Side-chain changes in a minibinder against a Halobacteriales ester cyclase

The binder covers a surface of this Halobacteriales ester cyclase where several helices and loops meet. Methionine, leucine, valine, phenylalanine and proline make much of it nonpolar, with acidic residues scattered among them and along the target's C-terminal helix. The binder, 94 residues long, lies against this surface with its first two helices.

Target sequence: MEDVDENKEVVNRLINEFVNEGNEAVADELLAADYVRYDPDAPSGTQDADEFKAMIRTFGEAFPDAEVKIEEMIGEGDLVVFRGTETGTHEGEFVGHEPTGETFEITGLAMHRVRDGQITETWANWDMLGMMQQLGIVPTPDELTELSD

Starting binder sequence: GPRPGESREEWLARIHEILQRGVPLLFFIEFKFREDPMYPELMKLAHEIIIALLFDRERAERLKKRFEEVVEKTKAPEETKRGLLELLDRLMAV

This is the structural model for those sequences.
């Protein structure tokens, strides 16, 4: 019998202690040895634990105040799903762009499979195009239609 | 502007698709090639290709060839080079 409340706490700790605060020892504790993260914006669509830690580290350099807030969280069996918001300020170089001081606010969803107190899989979808547009790194459709007109 | 026979709605959808497929290309370079000496040129070319696809496909095709040449100069493993070029091909297919 899966303990949904314990599984939710694993996910809460991963987000609050690792993703938001950069504590990689927590990632090492909570991510299974065979962990896979499915993310359409990740290289090749997937990341192992080391790649996920490197991504969070790189993000933290560009956006030191980045924070994921869990808005809603539900669980069933060995699955935990949350809806979240992520905010941050562009204070380091990111994808070839010097920091602008612009802020972003995006939404996303992530589903986690938790077994024996560890996350084995994550399916994540975040509005990364929206983030890049808010930061001025990538144009919006409105900006492009005005230039094309 | 829209291609011949393309509605404004279809044109806006194509713009969005180009930008959306561009995100994983930029991230791939950012996370897999950050330490490679060719990183600045790869990243610059990726941005230029995305913009060129919106306005001038012939220029985008020329930039694609230059991008491929720069990828071959990187120190990345062959599988990583192949993965990057697959993302570029998906972007170009829009």
């Amino acid at each position: 019998m899966e303990d949904v409340d314990e599984n939710k706490e694993v996910v809460n700790r991963l987000i609050n202690e690792f993703v938001n605060e950069g504590n990689e020892a927590v990632a090492d504790e909570l991510l299974a040895a065979d962990y896979v993260r499915y993310d359409p914006d990740a290289p090749s669509g997937t990341q192992d634990a080391d790649e996920f830690k490197a991504m969070i580290r790189t993000f933290g350099e560009a956006f030191p105040d980045a924070e994921v807030k869990i808005e809603e969280m539900i669980g069933e069996g060995d699955l935990v799903v949350f809806r979240g918001t992520e905010t941050g300020t562009h204070e380091g170089e990111f994808v070839g762009h010097e920091p602008t001081g612009e802020t972003f606010e995006i939404t996303g969803l992530a589903m986690h499979r938790v077994r024996d107190g560890q996350i084995t899989e994550t399916w994540a979808n975040w509005d990364m195009l929206g983030m890049m547009q808010q930061l001025g790194i990538v144009p919006t459709p409105d900006e492009l239609t005005e230039l094309s007109d | 502007g829209p291609r011949p026979g393309e509605s404004r709605e279809e044109w806006l959808a194509r713009i969005h698709e180009i930008l959306q497929r561009g995100v994983p290309l930029l991230f791939f370079i950012e996370f897999k090639f950050r330490e490679d000496p060719m990183y600045p040129e790869l990243m610059k070319l990726a941005h230029e290709i995305i913009i060129a696809l919106l306005f001038d496909r012939e220029r985008a095709e020329r930039l694609k060839k230059r991008f491929e040449e720069v990828v071959e100069k990187t120190k990345a493993p062959e599988e990583t080079k192949r993965g990057l070029l697959e993302l570029l091909d998906r972007l170009m297919a829009v």

Every structure and every effect on binding described here comes from computation, and none from experiment. Each trial makes one change to the current lead, the best design so far, which at first is the starting binder.

1. What does E30D do to helix 1, where the binder's glutamate rests against target V95 and hydrogen-bonds to its backbone? Prediction: the variant scores level with the current lead, so E30 stays. Aspartate keeps both interactions, which probably explains why the shorter side chain is tolerated. Nearby, binder L26 reaches target V95, and binder F31 trades target T58 for E51 and A54.

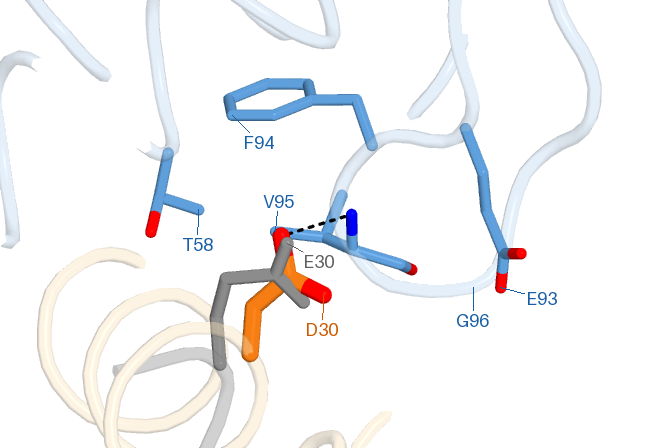
E30D near target T58 and E93 to G96, with the old side chain in gray, the new one in orange and target residues in blue. Dashes in these pictures mark polar contacts in a single prediction; the description keeps to bonds found in a majority of the models.

2. Binder F31, in helix 1, lays its ring against target M55 and T58. How does F31S fare? Prediction: it comes out about even, and F31 is retained. The small, polar serine only grazes target P43, while binder H47 gains contact with target H97. The ring's packing seems to contribute less than its size would suggest.

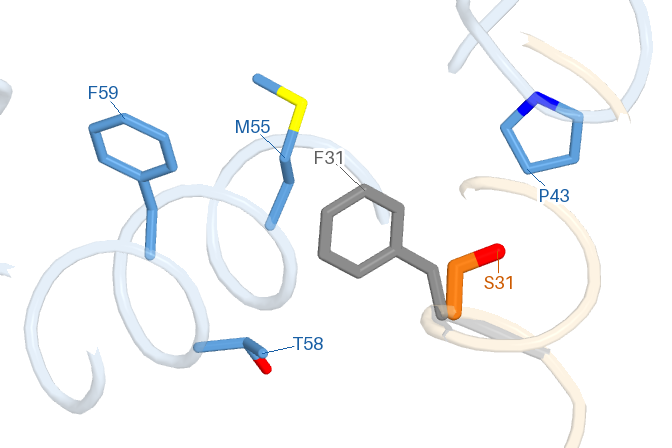
F31S with target P43, M55, T58 and F59.

3. What follows when K32E reverses a charge in helix 1, where the lysine touches target P43 and forms a salt bridge with target E51? Prediction: binding is essentially unchanged, and the current lead stands. The glutamate sits near the like charge of E51, and binder I51 loses contact with target P139. Water may screen these charges enough that neither attraction nor repulsion counts for much.

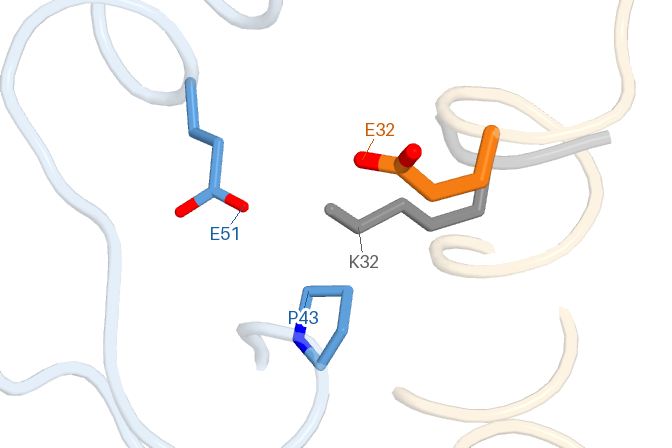
K32E beside target P43 and E51.

4. In helix 2, binder L54 meets target L144. What is the effect of L54W? Prediction: the variant underperforms in silico and is set aside. Tryptophan keeps the contact with L144 and adds target P139, so the contacts alone do not explain the drop. One possibility is that its bulky ring fits poorly between helix 2 and the target's C-terminal helix.

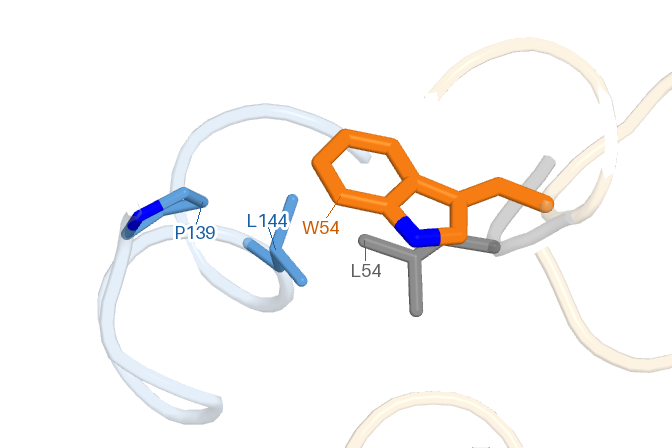
L54W with target P139 and L144.

5. How does E30Q compare, removing the charge from the helix 1 residue that touches target V95 and bonds to its backbone? Prediction: it scores about the same, leaving E30 in place. Glutamine preserves the hydrogen bond and lies against target T58, F94 and V95. Binder L26 also meets V95, and binder Y39 moves its hydrogen bond from the target's G96 backbone to E93. Together with E30D, this suggests that the backbone bond needs neither a charge nor an exact side-chain length.

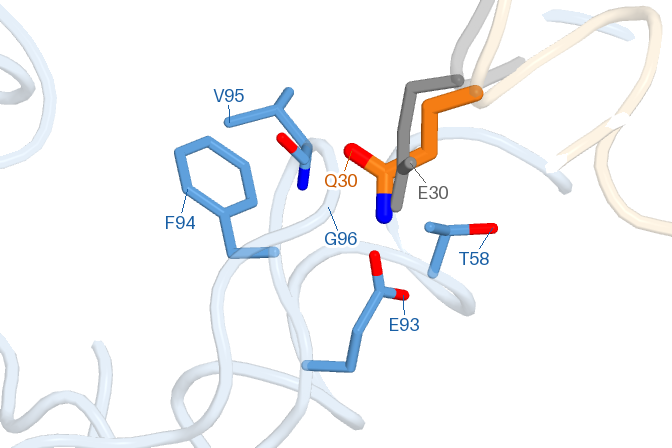
E30Q among target T58, E93, F94, V95 and G96.

6. Binder R34 sits in a loop and only brushes target E93. What happens with R34M? Prediction: there is no appreciable difference, and arginine is kept. Methionine makes a similarly faint contact with target T58. Neither side chain appears to engage the target closely enough for its chemistry to matter.

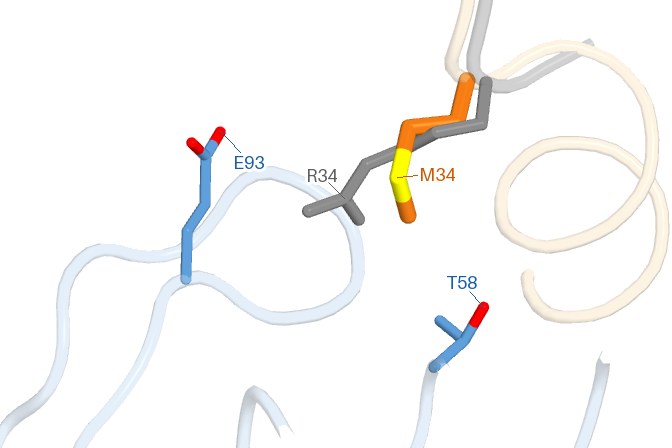
R34M near target T58 and E93.

7. What comes of F55Q, which replaces a helix 2 ring lying against target L144, L147 and S148 with a polar amide? Prediction: the two designs are roughly tied, so F55 remains. Glutamine makes no lasting contact with the target. The ring's contacts therefore look dispensable, perhaps because other binder residues also hold the target's C-terminal helix.

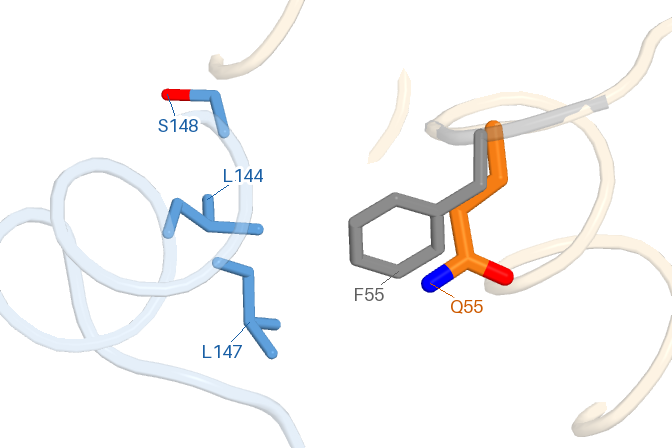
F55Q alongside target L144, L147 and S148.

8. Early in helix 1, binder R8 makes only glancing contact with target T145 and D149. Where does R8H rank? Prediction: it ranks alongside the current lead and is not adopted. The shorter histidine has no consistent partner on the target. With so little contact beforehand, there is probably little to lose.

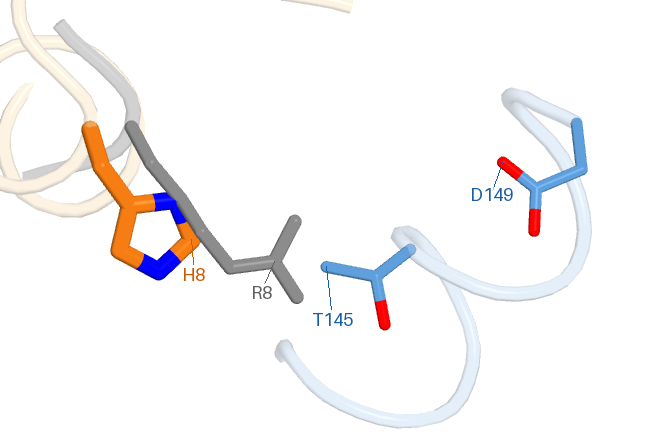
R8H with target T145 and D149.

9. Binder F27, in helix 1, nestles among target D41, F94, M128 and M132. How does the design respond to F27L? Prediction: the variant outperforms the current lead in silico and takes its place. Leucine touches the same target residues, while binder V23 loses contact with D41, so the contacts offer no clear explanation. A smaller, branched hydrocarbon may settle into this largely nonpolar patch more easily than a rigid ring.

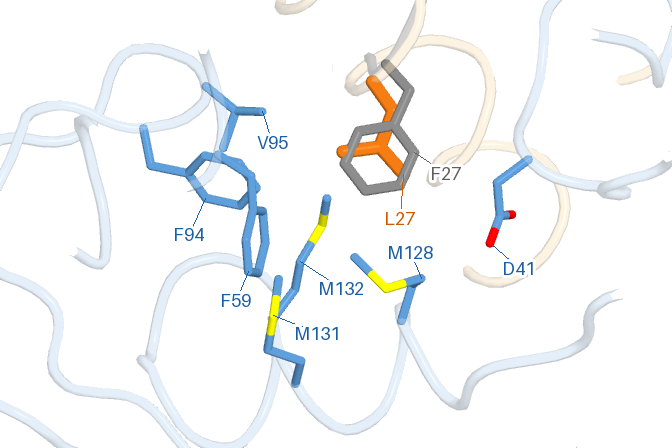
F27L amid target D41, F59, F94, V95, M128, M131 and M132.

10. With L27 carried forward, what does K32A do to the helix 1 position that touches target P43 and pairs with target E51? Prediction: the change is about neutral, and K32 stays. Alanine is too short to maintain target contact, while binder F31 picks up target F59. Since both reversing and removing the charge are tolerated, the salt bridge appears to add little.

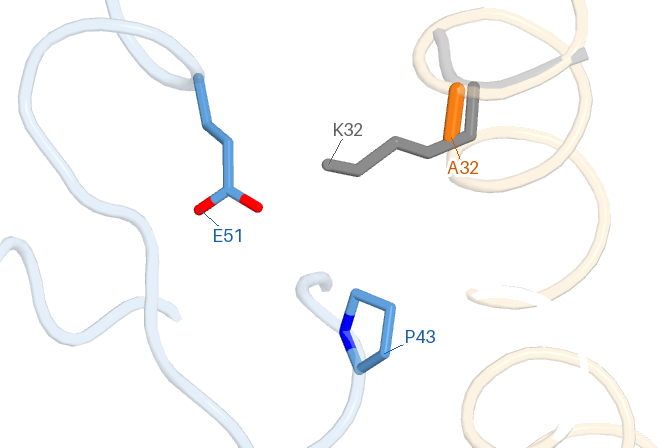
K32A near target P43 and E51.

11. Binder Q20, in helix 1, leans on target L129. Does Q20M alter the picture? Prediction: the variant comes out neither ahead nor behind, and glutamine is retained. Methionine leans on the same leucine. Although a nonpolar side chain is a natural match for L129, the methylene groups of glutamine may already supply the packing available here.

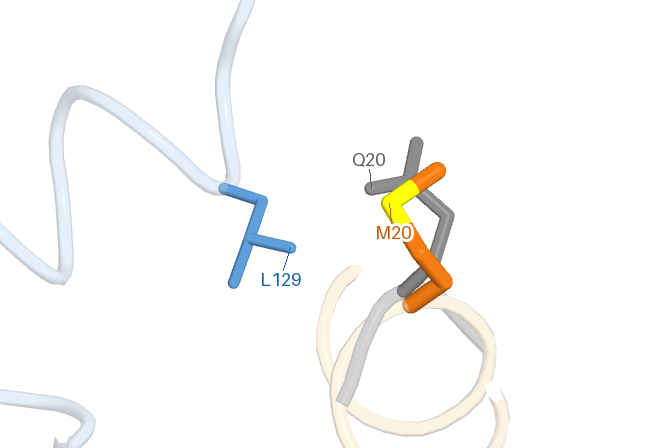
Q20M beside target L129.

12. What results from Y39E in helix 2, where the tyrosine hydrogen-bonds to the backbone of target G96? Prediction: the variant is on a par with the current lead, which keeps Y39. Glutamate finds no stable target contact, and binder E30 loses its packing against target F94. Meanwhile, binder F31 reaches target P43, and binder R34 meets target T58 and forms a salt bridge with E61. These gains may offset the losses.

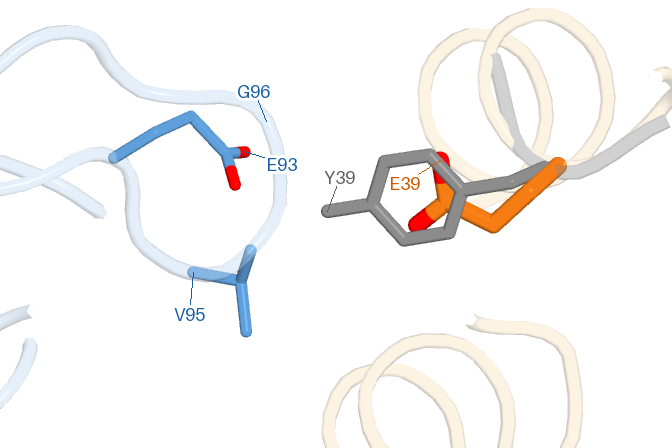
Y39E with target E93, V95 and G96.

13. Binder M43, in helix 2, presses against V95 in a target loop. How does M43Y turn out? Prediction: it scores far below the current lead and is dropped. The binder can no longer be placed reliably on the target, so no new contacts can be described. A plausible but unconfirmed reason is that flexible methionine fits a space that cannot take tyrosine's rigid ring and polar hydroxyl.

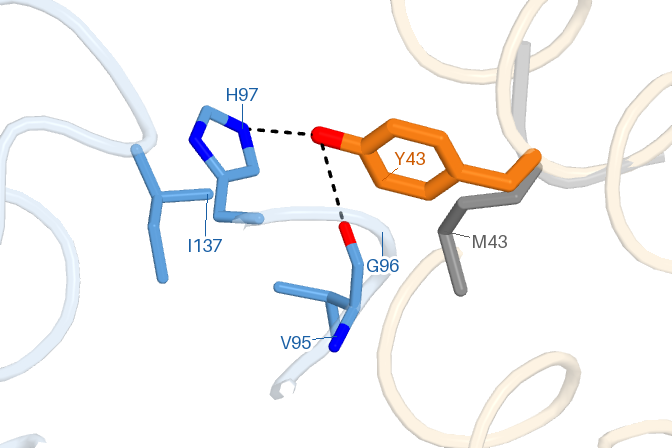
M43Y with target V95, G96, H97 and I137.

14. What is the effect of L26W, at a helix 1 position that rests on target M132? Prediction: the change is predicted to impair binding, so L26 stays. Tryptophan touches target V95 and V138 as well as M132. Binder V23 regains target D41, and binder E30 meets target T58. These added contacts do not account for the decline, though accommodating the large ring may strain the surrounding packing.

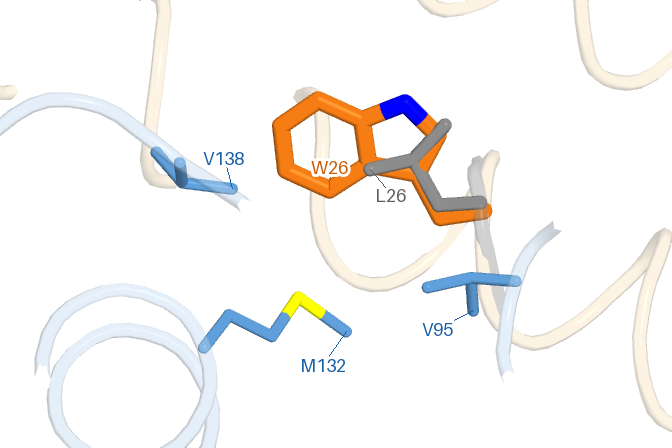
L26W among target V95, M132 and V138.

15. Binder L12, in helix 1, lies just within reach of target T145. What does L12K do? Prediction: the variant comes out ahead and becomes the current lead. Lysine lies along target P141 and T145 and forms a salt bridge with target D142. Its hydrocarbon stem probably supplies packing, while its positive tip complements this acidic stretch of the target.

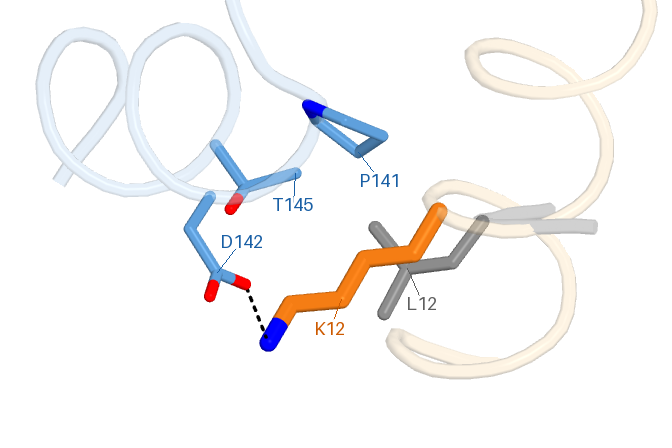
L12K beside target P141, D142 and T145.

16. How does L54V compare, shortening the helix 2 side chain that touches target L144? Prediction: it scores above the current lead and is carried forward. Valine still meets L144. Elsewhere, binder L19 gains target P141 and L144, binder R8 hydrogen-bonds to target T145, and binder V23 loses target M128. A smaller residue may let the target's C-terminal helix settle closer to binder helix 1, which would also fit the poorer result with tryptophan.

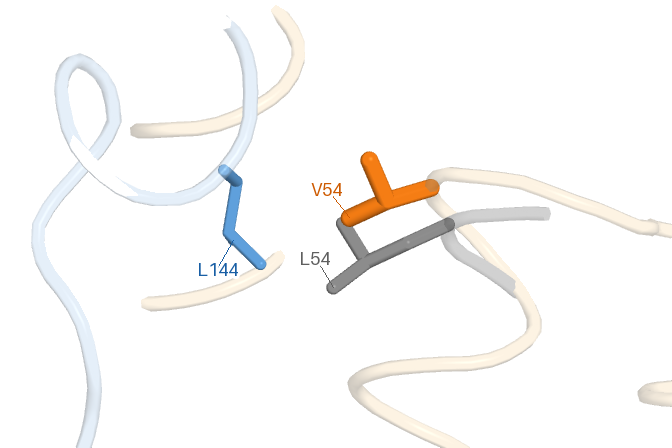
L54V next to target L144.

The best design overall carries L12K+F27L+L54V. It outperforms the starting binder by a large margin in silico, and its interface is modelled with confidence.

Final binder sequence: GPRPGESREEWKARIHEILQRGVPLLLFIEFKFREDPMYPELMKLAHEIIIALVFDRERAERLKKRFEEVVEKTKAPEETKRGLLELLDRLMAV

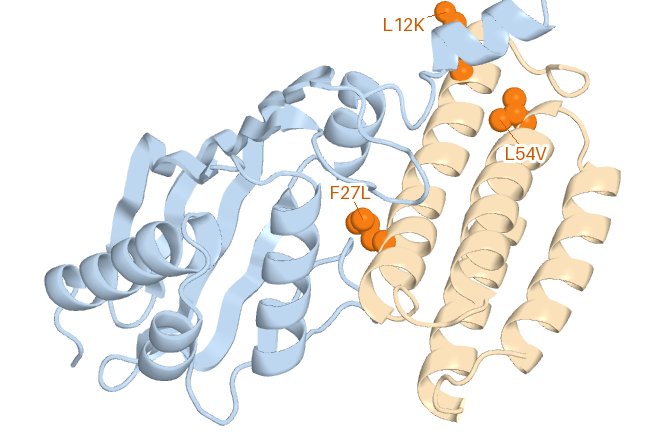
The whole final complex, with the target in pale blue, the binder in pale orange and the side chains of L12K+F27L+L54V as orange spheres.

The predictions favor a binder with a largely nonpolar face built from moderately sized side chains. In helix 1, binder V23, L26 and L27 gather around target M132, with L27 also reaching F94 and M128. Binder W11, I15 and L19, joined by V54 from helix 2, cover the target's C-terminal helix. Of the residues compared, leucine is preferred at binder positions 26 and 27, methionine at 43 against target V95, and valine at 54 against target L144. The roles of binder W11, I15, L19 and V23 rest on modelled contacts alone.

Among polar interactions, the predictions favor lysine at binder position 12, within reach of target D142. Binder position 30 accepts glutamate, aspartate or glutamine, each of which hydrogen-bonds to the target's V95 backbone, as binder H47 does. Binder positions 8, 20, 31, 32, 34, 39 and 55 tolerate the single changes tried, even when a salt bridge or aromatic contact disappears. What to avoid is a large aromatic side chain at binder position 26, 54 or especially 43: tryptophan at the first two touches more of the target yet is predicted to bind less well, and tyrosine at the third brings the steepest predicted loss.